# Designing an antibody against NIF3

The target is NGG1p interacting factor NIF3 from Candidatus Gottesmanbacteria.

Target sequence: MYKFFVFCPRDEKIVEQIIHTASQAGAGTVGKYTHCAFITEGHGTWYPLPGAEPTIGKVRELSKEEEVRIEMECPKEKMQKVFEAVRKVHPYDKISIDAFSIERFE

Starting antibody Fv, numbered sequentially along each chain: VH: QVQLQQSGPELVKPGASVKISCKASGYTSDFDIDNWVKQRPGQGLEWIGRINLLYGKTNYSEKFKGKATLTADKSSSTAYMHLSSLTSVDSAVYFCAREVYDPDLDENYEYWGQGTSVTVSS VL: DILLTQSPAILSVSPGERVSLSCRASQSVGTSLHWYQQRTNGSPRPLIKYADELVSGIPSRFSGSGSGTDFTLNINSVESEDIADYFCQQEPGNASTFGAGTKLELK

Folding the sequences together gives this model.
Amino acid sequence: MYKFFVFCPRDEKIVEQIIHTASQAGAGTVGKYTHCAFITEGHGTWYPLPGAEPTIGKVRELSKEEEVRIEMECPKEKMQKVFEAVRKVHPYDKISIDAFSIERFE
Amino acid sequence: QVQLQQSGPELVKPGASVKISCKASGYTSDFDIDNWVKQRPGQGLEWIGRINLLYGKTNYSEKFKGKATLTADKSSSTAYMHLSSLTSVDSAVYFCAREVYDPDLDENYEYWGQGTSVTVSS
Amino acid sequence: DILLTQSPAILSVSPGERVSLSCRASQSVGTSLHWYQQRTNGSPRPLIKYADELVSGIPSRFSGSGSGTDFTLNINSVESEDIADYFCQQEPGNASTFGAGTKLELK
Repeated sequence: MYKFFVFCPRDEKIVEQIIHTASQAGAGTVGKYTHCAFITEGHGTWYPLPGAEPTIGKVRELSKEEEVRIEMECPKEKMQKVFEAVRKVHPYDKISIDAFSIERFE
Repeated sequence: QVQLQQSGPELVKPGASVKISCKASGYTSDFDIDNWVKQRPGQGLEWIGRINLLYGKTNYSEKFKGKATLTADKSSSTAYMHLSSLTSVDSAVYFCAREVYDPDLDENYEYWGQGTSVTVSS
Repeated sequence: DILLTQSPAILSVSPGERVSLSCRASQSVGTSLHWYQQRTNGSPRPLIKYADELVSGIPSRFSGSGSGTDFTLNINSVESEDIADYFCQQEPGNASTFGAGTKLELK
């Protein structure tokens, strides 16, 4: 099992779409429940260097944006499909997802 | 069942522009993704681009940047493709294809429109 | 752009034969590879999504396999209604491409 995070703008519909597409790709199934996610509200920061093409913000200016961190889990063999599904609907053109190996206790 | 209806055939002169529509009927959702595909007579399929109907994000094939512009009207479940500066190589059938979520089945389905013929003639 | 090479370009078969259509990608696409059928004067019809997931309503004689760069569409026992062009499509990332297609025809 992997646990992973997706960051996105704080927009309820965008969050719902990301959870949905990740679930359709195999994430967020816990027993007989689907679309399982934990959502943390916060903000992100970034400083685009010369040559960057930021979706939000300006080169050489510190950006701050309200964001959501979506936490989900998936089988290891599904992680690549989940990433591609999320990338397809994500408002940012370039995203990455880091995944952690976890052990489940029941 | 979702059905996609595209606008009718276009016969236009070189240098003109056209706007093709693709309207969904039946069940649709806010999460639909619309794709556009070109097919010249006797040729294969070329992907033009896609648009996220939720907030209008577009992605284009490099070949079609500057040629095609995708827009959508979420309230009417209609996607549009504008083709500019038409020449003879733009004569083709253009398809829309839409990924639609069905909440009753908890599944996504892909539907294709009937195609729109564009003919550029002098 | 990722180049998809389909082979053979044309395949002549008899009803009841098993056929395999090949699609090779110029770089890895993981499992983000889809198959379509297009009959003469028709719209493309999705057959297989994500390399091996049969689309609802498609006959079970169709199947797909592969990952990375090498993909195969199989038709277990060809029927006359299967005479069509077959295309593969890849879509990892922000762009997509189609292969040039394989024409399936009867002997």

All structures and effects on binding here are a prediction model's best guesses, not measurements.

## The CDR-H3 and CDR-L3 loops

Benchmarked against the parent, initially the starting design, the heavy-chain P103L variant ranks equally for predicted binding. Neither proline nor leucine keeps steady contact with the target from this CDR-H3 position.

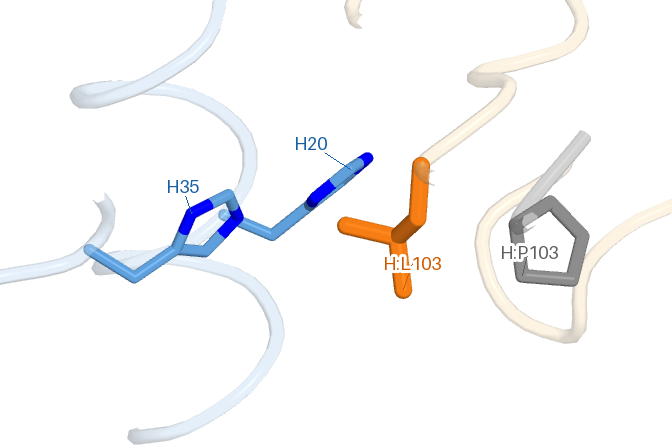
Heavy-chain P103L near target His20 and His35, with the old side chain gray, the new one orange and target residues blue. Only one of the repeated predictions is pictured each time, with dashes for its possible hydrogen bonds; some don't hold up in repeat predictions, and the text doesn't count them.

According to the prediction, light-chain N94Y makes the binder no better or worse at holding the target. Tyrosine keeps this CDR-L3 position's hydrogen bond to the target's Asp93 backbone and lies against Arg87, Asp93 and Lys94. The extra contact brings no evident gain.

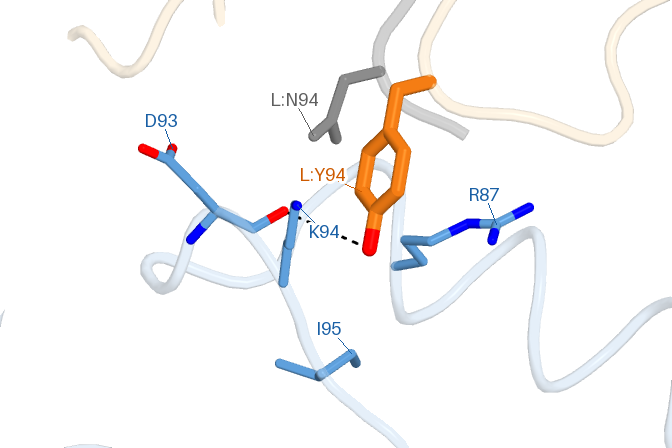
Light-chain N94Y with target Arg87, Asp93 and Lys94.

Heavy-chain D106Y + light-chain P92K + light-chain G93Y scores level with the parent in the model. Lys92 forms a salt bridge with target Glu84, but Tyr106 gives up aspartate's hydrogen bonds to target Gln24, and Tyr93 finds no steady partner. Gain and loss may cancel.

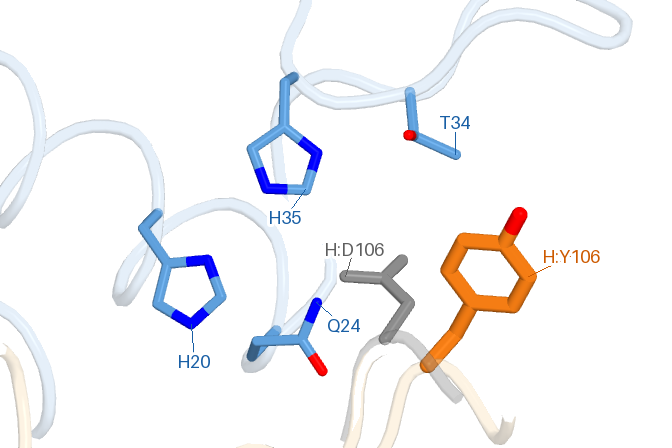
Heavy-chain D106Y with target Gln24 and His35.

The variant with heavy-chain D106I + light-chain S32G + light-chain N94Y matches the parent for predicted binding. Ile106 keeps the backbone hydrogen bond to target Gln24, though its side chain cannot form one. Gly32, in CDR-L1, loses a faint touch on target Glu84, while Tyr94 rests on target Arg87 without bonding to Asp93.

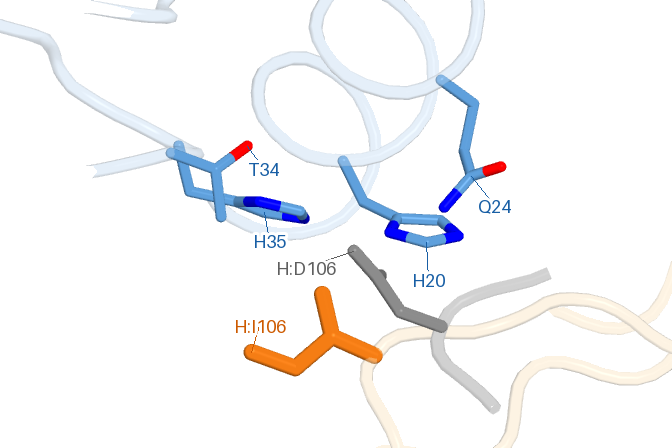
Heavy-chain D106I with target His20 and Gln24.

## Along the helix from Lys13 to Gln24

Heavy-chain L54P is predicted to leave the binder's hold unchanged. Leucine in CDR-H2 lies against target Lys13 and Gln17, whereas the shorter proline reaches only Gln17. A new hydrogen bond from heavy-chain Asn108 to target His20 may compensate.

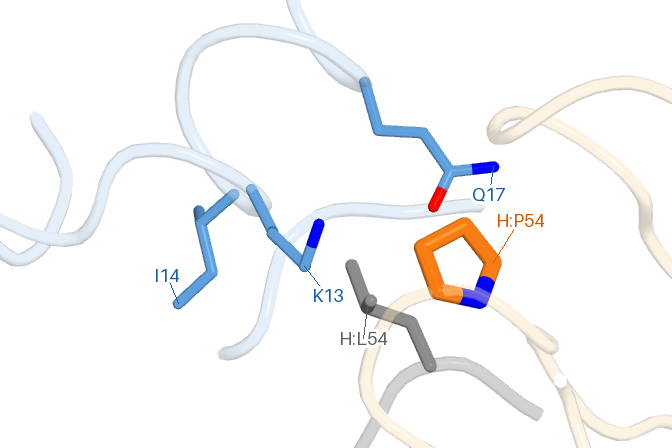
Heavy-chain L54P with target Lys13, Ile14 and Gln17.

The model places heavy-chain Y101K level with the parent. Lysine covers target His20 and Gln24, as tyrosine does, and adds a hydrogen bond to Gln24. This CDR-H3 position apparently does not need a ring.

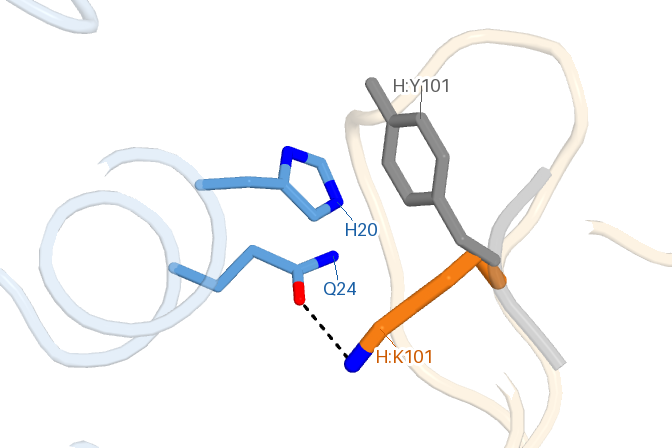
Heavy-chain Y101K with target His20 and Gln24.

Set beside the parent, the heavy-chain F31H variant ranks the same for computed binding. Both rings nestle against target Glu16, Gln17 and His20 from CDR-H1, so this polar patch seems to accept either.

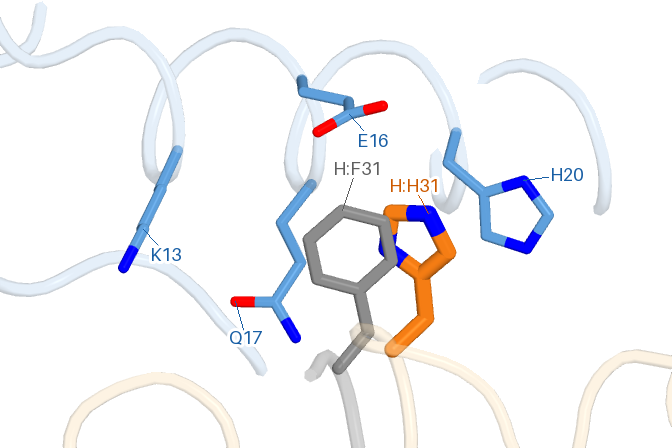
Heavy-chain F31H with target Glu16, Gln17 and His20.

## CDR-L3 beside the target's Arg87

By prediction, light-chain G93L neither tightens nor loosens the hold. Glycine only brushes target Glu84 and Arg87, and leucine merely grazes Arg87.

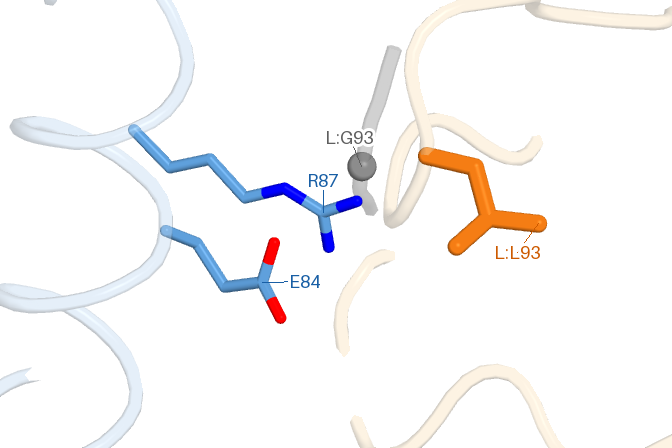
Light-chain G93L with target Glu84 and Arg87.

Modelled scoring puts light-chain G93Y alongside the parent. Tyrosine settles against target Arg87, closer than glycine or leucine comes. As at position 94, covering this arginine appears to earn little.

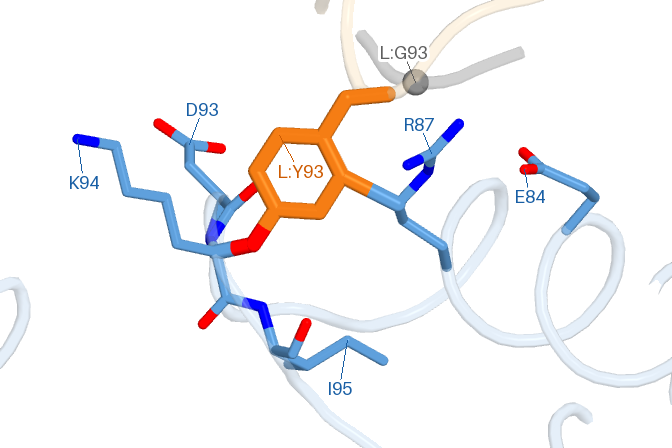
Light-chain G93Y with target Glu84, Arg87 and Asp93.

## Positions facing His20 and Asp93

Benchmarked against the parent, the heavy-chain Y101M variant ranks higher for predicted binding. Where tyrosine lies across target His20 and Gln24, methionine reaches the hydrophobic Val89. Heavy-chain Asn52 and Tyr55 gain hydrogen bonds to the target backbone at Val89 and His90 respectively, while heavy-chain Asp106 loses one to Gln24.

The likely benefit is a flexible, nonpolar side chain meeting a nonpolar partner that neither tyrosine nor lysine engages. The Asn52 bond is a weaker explanation, since it also appears with Y101K. The Y101M variant becomes the parent.

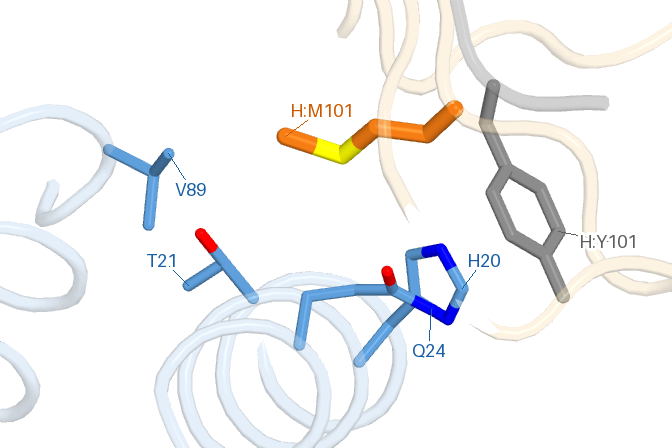
Heavy-chain Y101M with target His20, Gln24 and Val89.

According to the model, heavy-chain D102N makes no difference to binding. Aspartate and its neutral counterpart both just skim target His20. Nearby, heavy-chain Pro103 comes to rest on target Glu16 and His20, but heavy-chain Asp104 approaches the like-charged Glu16, which may offset that.

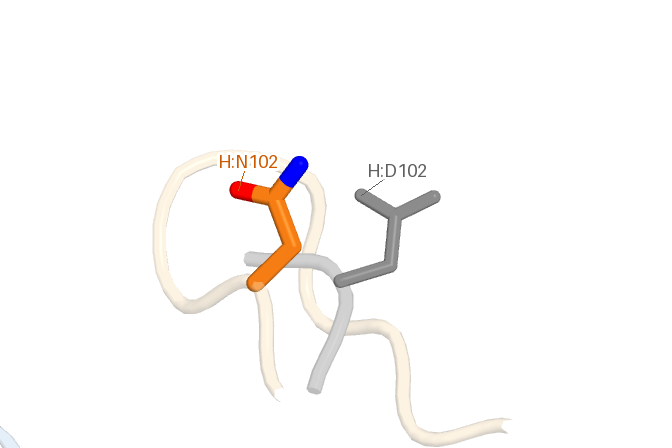
Heavy-chain D102N, with no target residue close enough to be drawn.

Light-chain N94G scores even with the parent in the prediction. Glycine drops the hydrogen bond to the target's Asp93 backbone and only brushes Arg87. A few other contacts lapse, while light-chain Ser32 gains a hydrogen bond to target Glu84. With glycine and tyrosine both tolerated, position 94 seems undemanding.

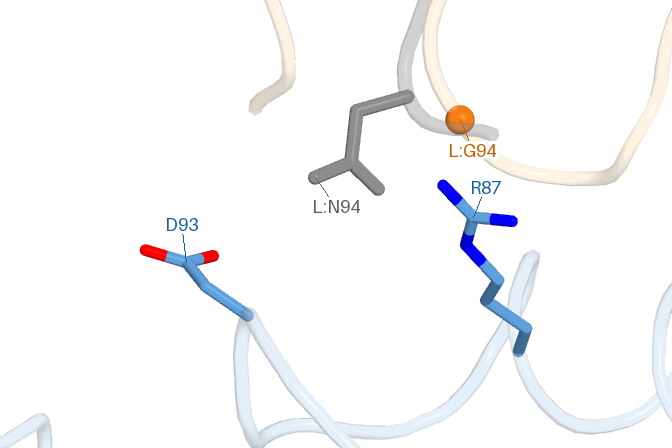
Light-chain N94G with target Arg87 and Asp93.

## CDR-H2 and the backbone around Val89

Compared with the parent, the heavy-chain N52Y variant ranks far lower for predicted binding. Asparagine's small amide ties two parts of the target together, hydrogen bonding to Gln17 and to the Val89 backbone. With tyrosine, the model cannot place the antibody reliably, so there are no new contacts to read. The ring is probably too bulky for the space and unable to reproduce those bonds.

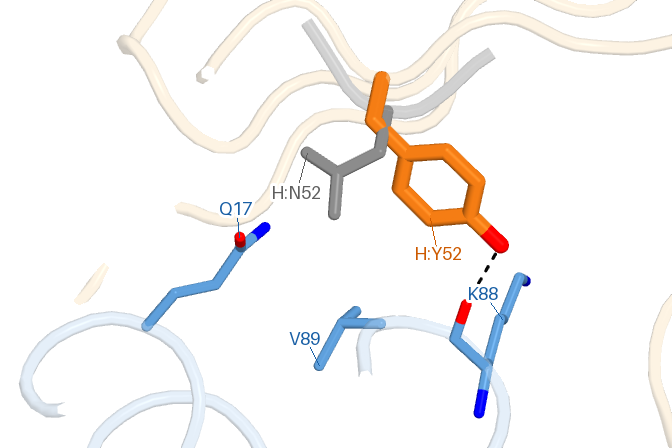
Heavy-chain N52Y with target Gln17, Lys88 and Val89.

The prediction is that heavy-chain Y55H makes the binder better at holding the target. Histidine keeps tyrosine's contacts with target Ile14 and Pro91 and its hydrogen bond to the Val89 backbone, but loses the bond to His90. Heavy-chain Lys57 gains contact with target Tyr92, and heavy-chain Arg50 leaves target Lys88. The smaller ring may fit more comfortably, though the contacts do not clearly explain the gain. The parent now carries Y101M + Y55H.

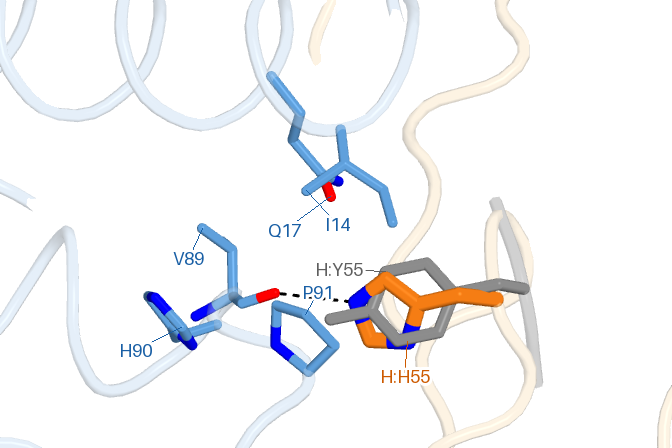
Heavy-chain Y55H with target Ile14, Val89, His90 and Pro91.

## Around the target's Lys88, Lys81, Glu84 and Gln24

Computed scoring places light-chain E91K below the parent. Glutamate in CDR-L3 forms a salt bridge with target Lys88, whereas lysine makes no lasting contact. The reversal removes an attraction and probably sets one positive charge against another. Heavy-chain Asn108 also loses its hydrogen bond to target His20.

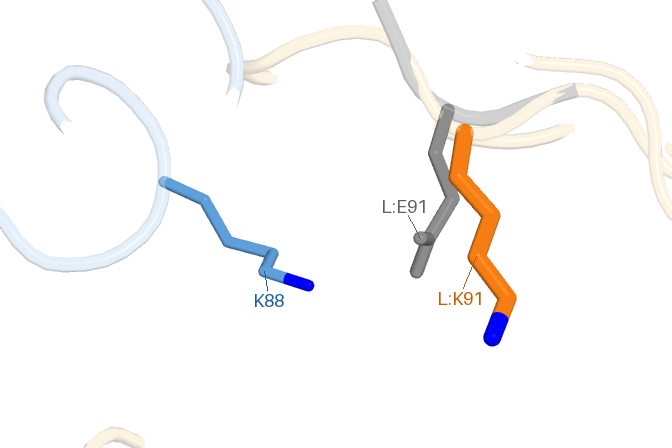
Light-chain E91K with target Lys88.

Against the parent, the light-chain Y50Q variant ranks equally for modelled binding. The CDR-L2 tyrosine lies along target Lys81, which glutamine hardly reaches, so that contact seems dispensable. The heavy-chain Asn108 bond disappears here too, suggesting that its loss is not what hurts E91K.

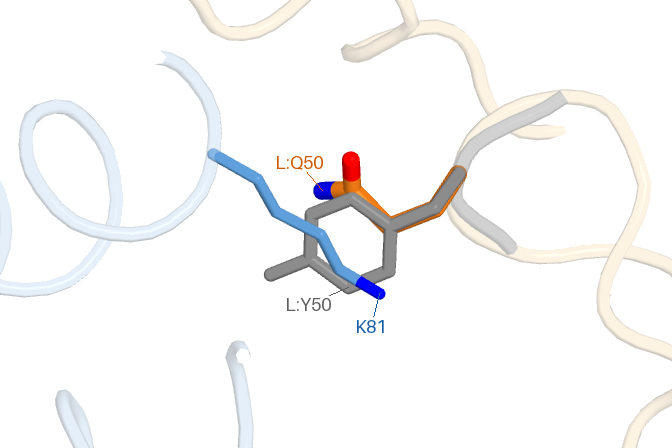
Light-chain Y50Q with target Lys81.

Light-chain S32V is expected to hold the target about as well as the parent does. Valine turns serine's glancing touch on target Glu84 into firmer contact. Heavy-chain Arg50 returns to target Lys88, while heavy-chain Asn108 again lets go of His20.

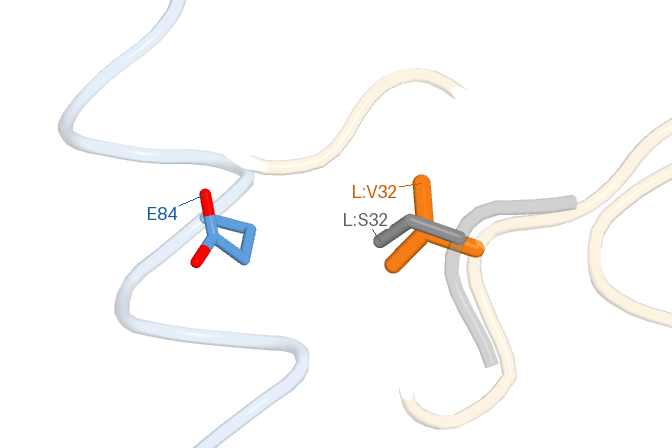
Light-chain S32V with target Glu84.

Scoring of heavy-chain D102N + heavy-chain D106N + light-chain S32I places it above the parent for predicted binding. Asn102 still only skims target His20. Asn106 hydrogen bonds to target Gln24 through both backbone and side chain and rests against His35, where the parent's aspartate just grazes Gln24. Ile32 leans on target Glu84 more fully than serine does. Elsewhere, heavy-chain Arg50 regains target Lys88, and heavy-chain Lys57 bonds to the target's Arg87 backbone and shifts its side-chain contact from Tyr92 to His90.

Asparagine can both donate and accept hydrogen bonds, which suits a glutamine partner, and the heavy-chain replacements make CDR-H3 less acidic. D102N alone is neutral on an earlier parent, as is the similar S32V on this one, but D106N and S32I are never tested singly, so no replacement can take the credit. All three are kept.

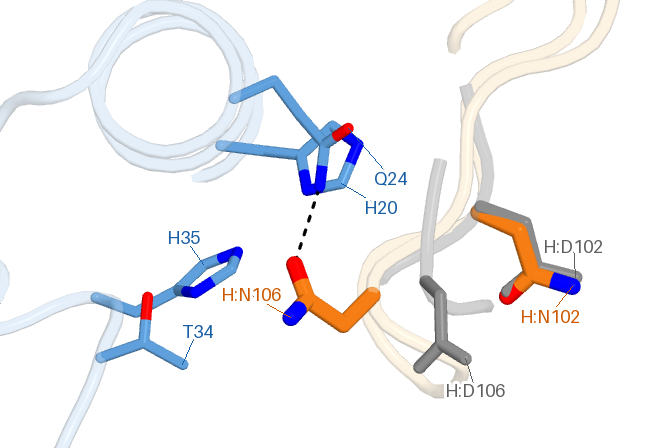
Heavy-chain D106N + D102N with target His20, Gln24 and His35, the old binder laid onto the new pose.

## The whole interface

That last variant is the best overall, combining heavy-chain Y55H + Y101M + D102N + D106N with light-chain S32I. Its predicted binding ranks far above the starting design's, and the model is confident of its interface.

Final sequence: VH: QVQLQQSGPELVKPGASVKISCKASGYTSDFDIDNWVKQRPGQGLEWIGRINLLHGKTNYSEKFKGKATLTADKSSSTAYMHLSSLTSVDSAVYFCAREVMNPDLNENYEYWGQGTSVTVSS VL: DILLTQSPAILSVSPGERVSLSCRASQSVGTILHWYQQRTNGSPRPLIKYADELVSGIPSRFSGSGSGTDFTLNINSVESEDIADYFCQQEPGNASTFGAGTKLELK

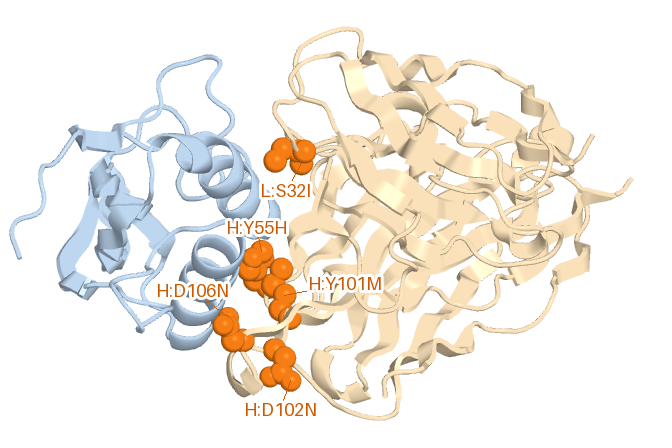
The final complex, with the target pale blue, the binder pale orange and side chains that differ from the start shown as orange spheres.

## What the predictions favor

The target presents two helical stretches, Lys13 to Gln24 and Lys81 to Val89, and the loop after Val89. Between them, the predictions favor a small amide at heavy-chain 52 to link target Gln17 with the Val89 backbone, and a flexible, nonpolar methionine at heavy-chain 101 to reach Val89. At heavy-chain 55, histidine is preferred to tyrosine against target Ile14 and Pro91, with heavy-chain Lys57 bonding to the backbone nearby.

Target Lys88 calls for acidic partners, supplied by light-chain Glu91 and heavy-chain Glu99, though only the former is tested. Asparagines at heavy-chain 102 and 106, near target His20 and Gln24, and isoleucine at light-chain 32, against target Glu84, are favored as a set.

Heavy-chain 31, 54 and 103 and light-chain 50, 93 and 94 tolerate the replacements tried, and extra contact with target Arg87 brings no predicted gain by itself. The changes to avoid are a bulky ring at heavy-chain 52 and a positive charge at light-chain 91, facing the target's Lys88.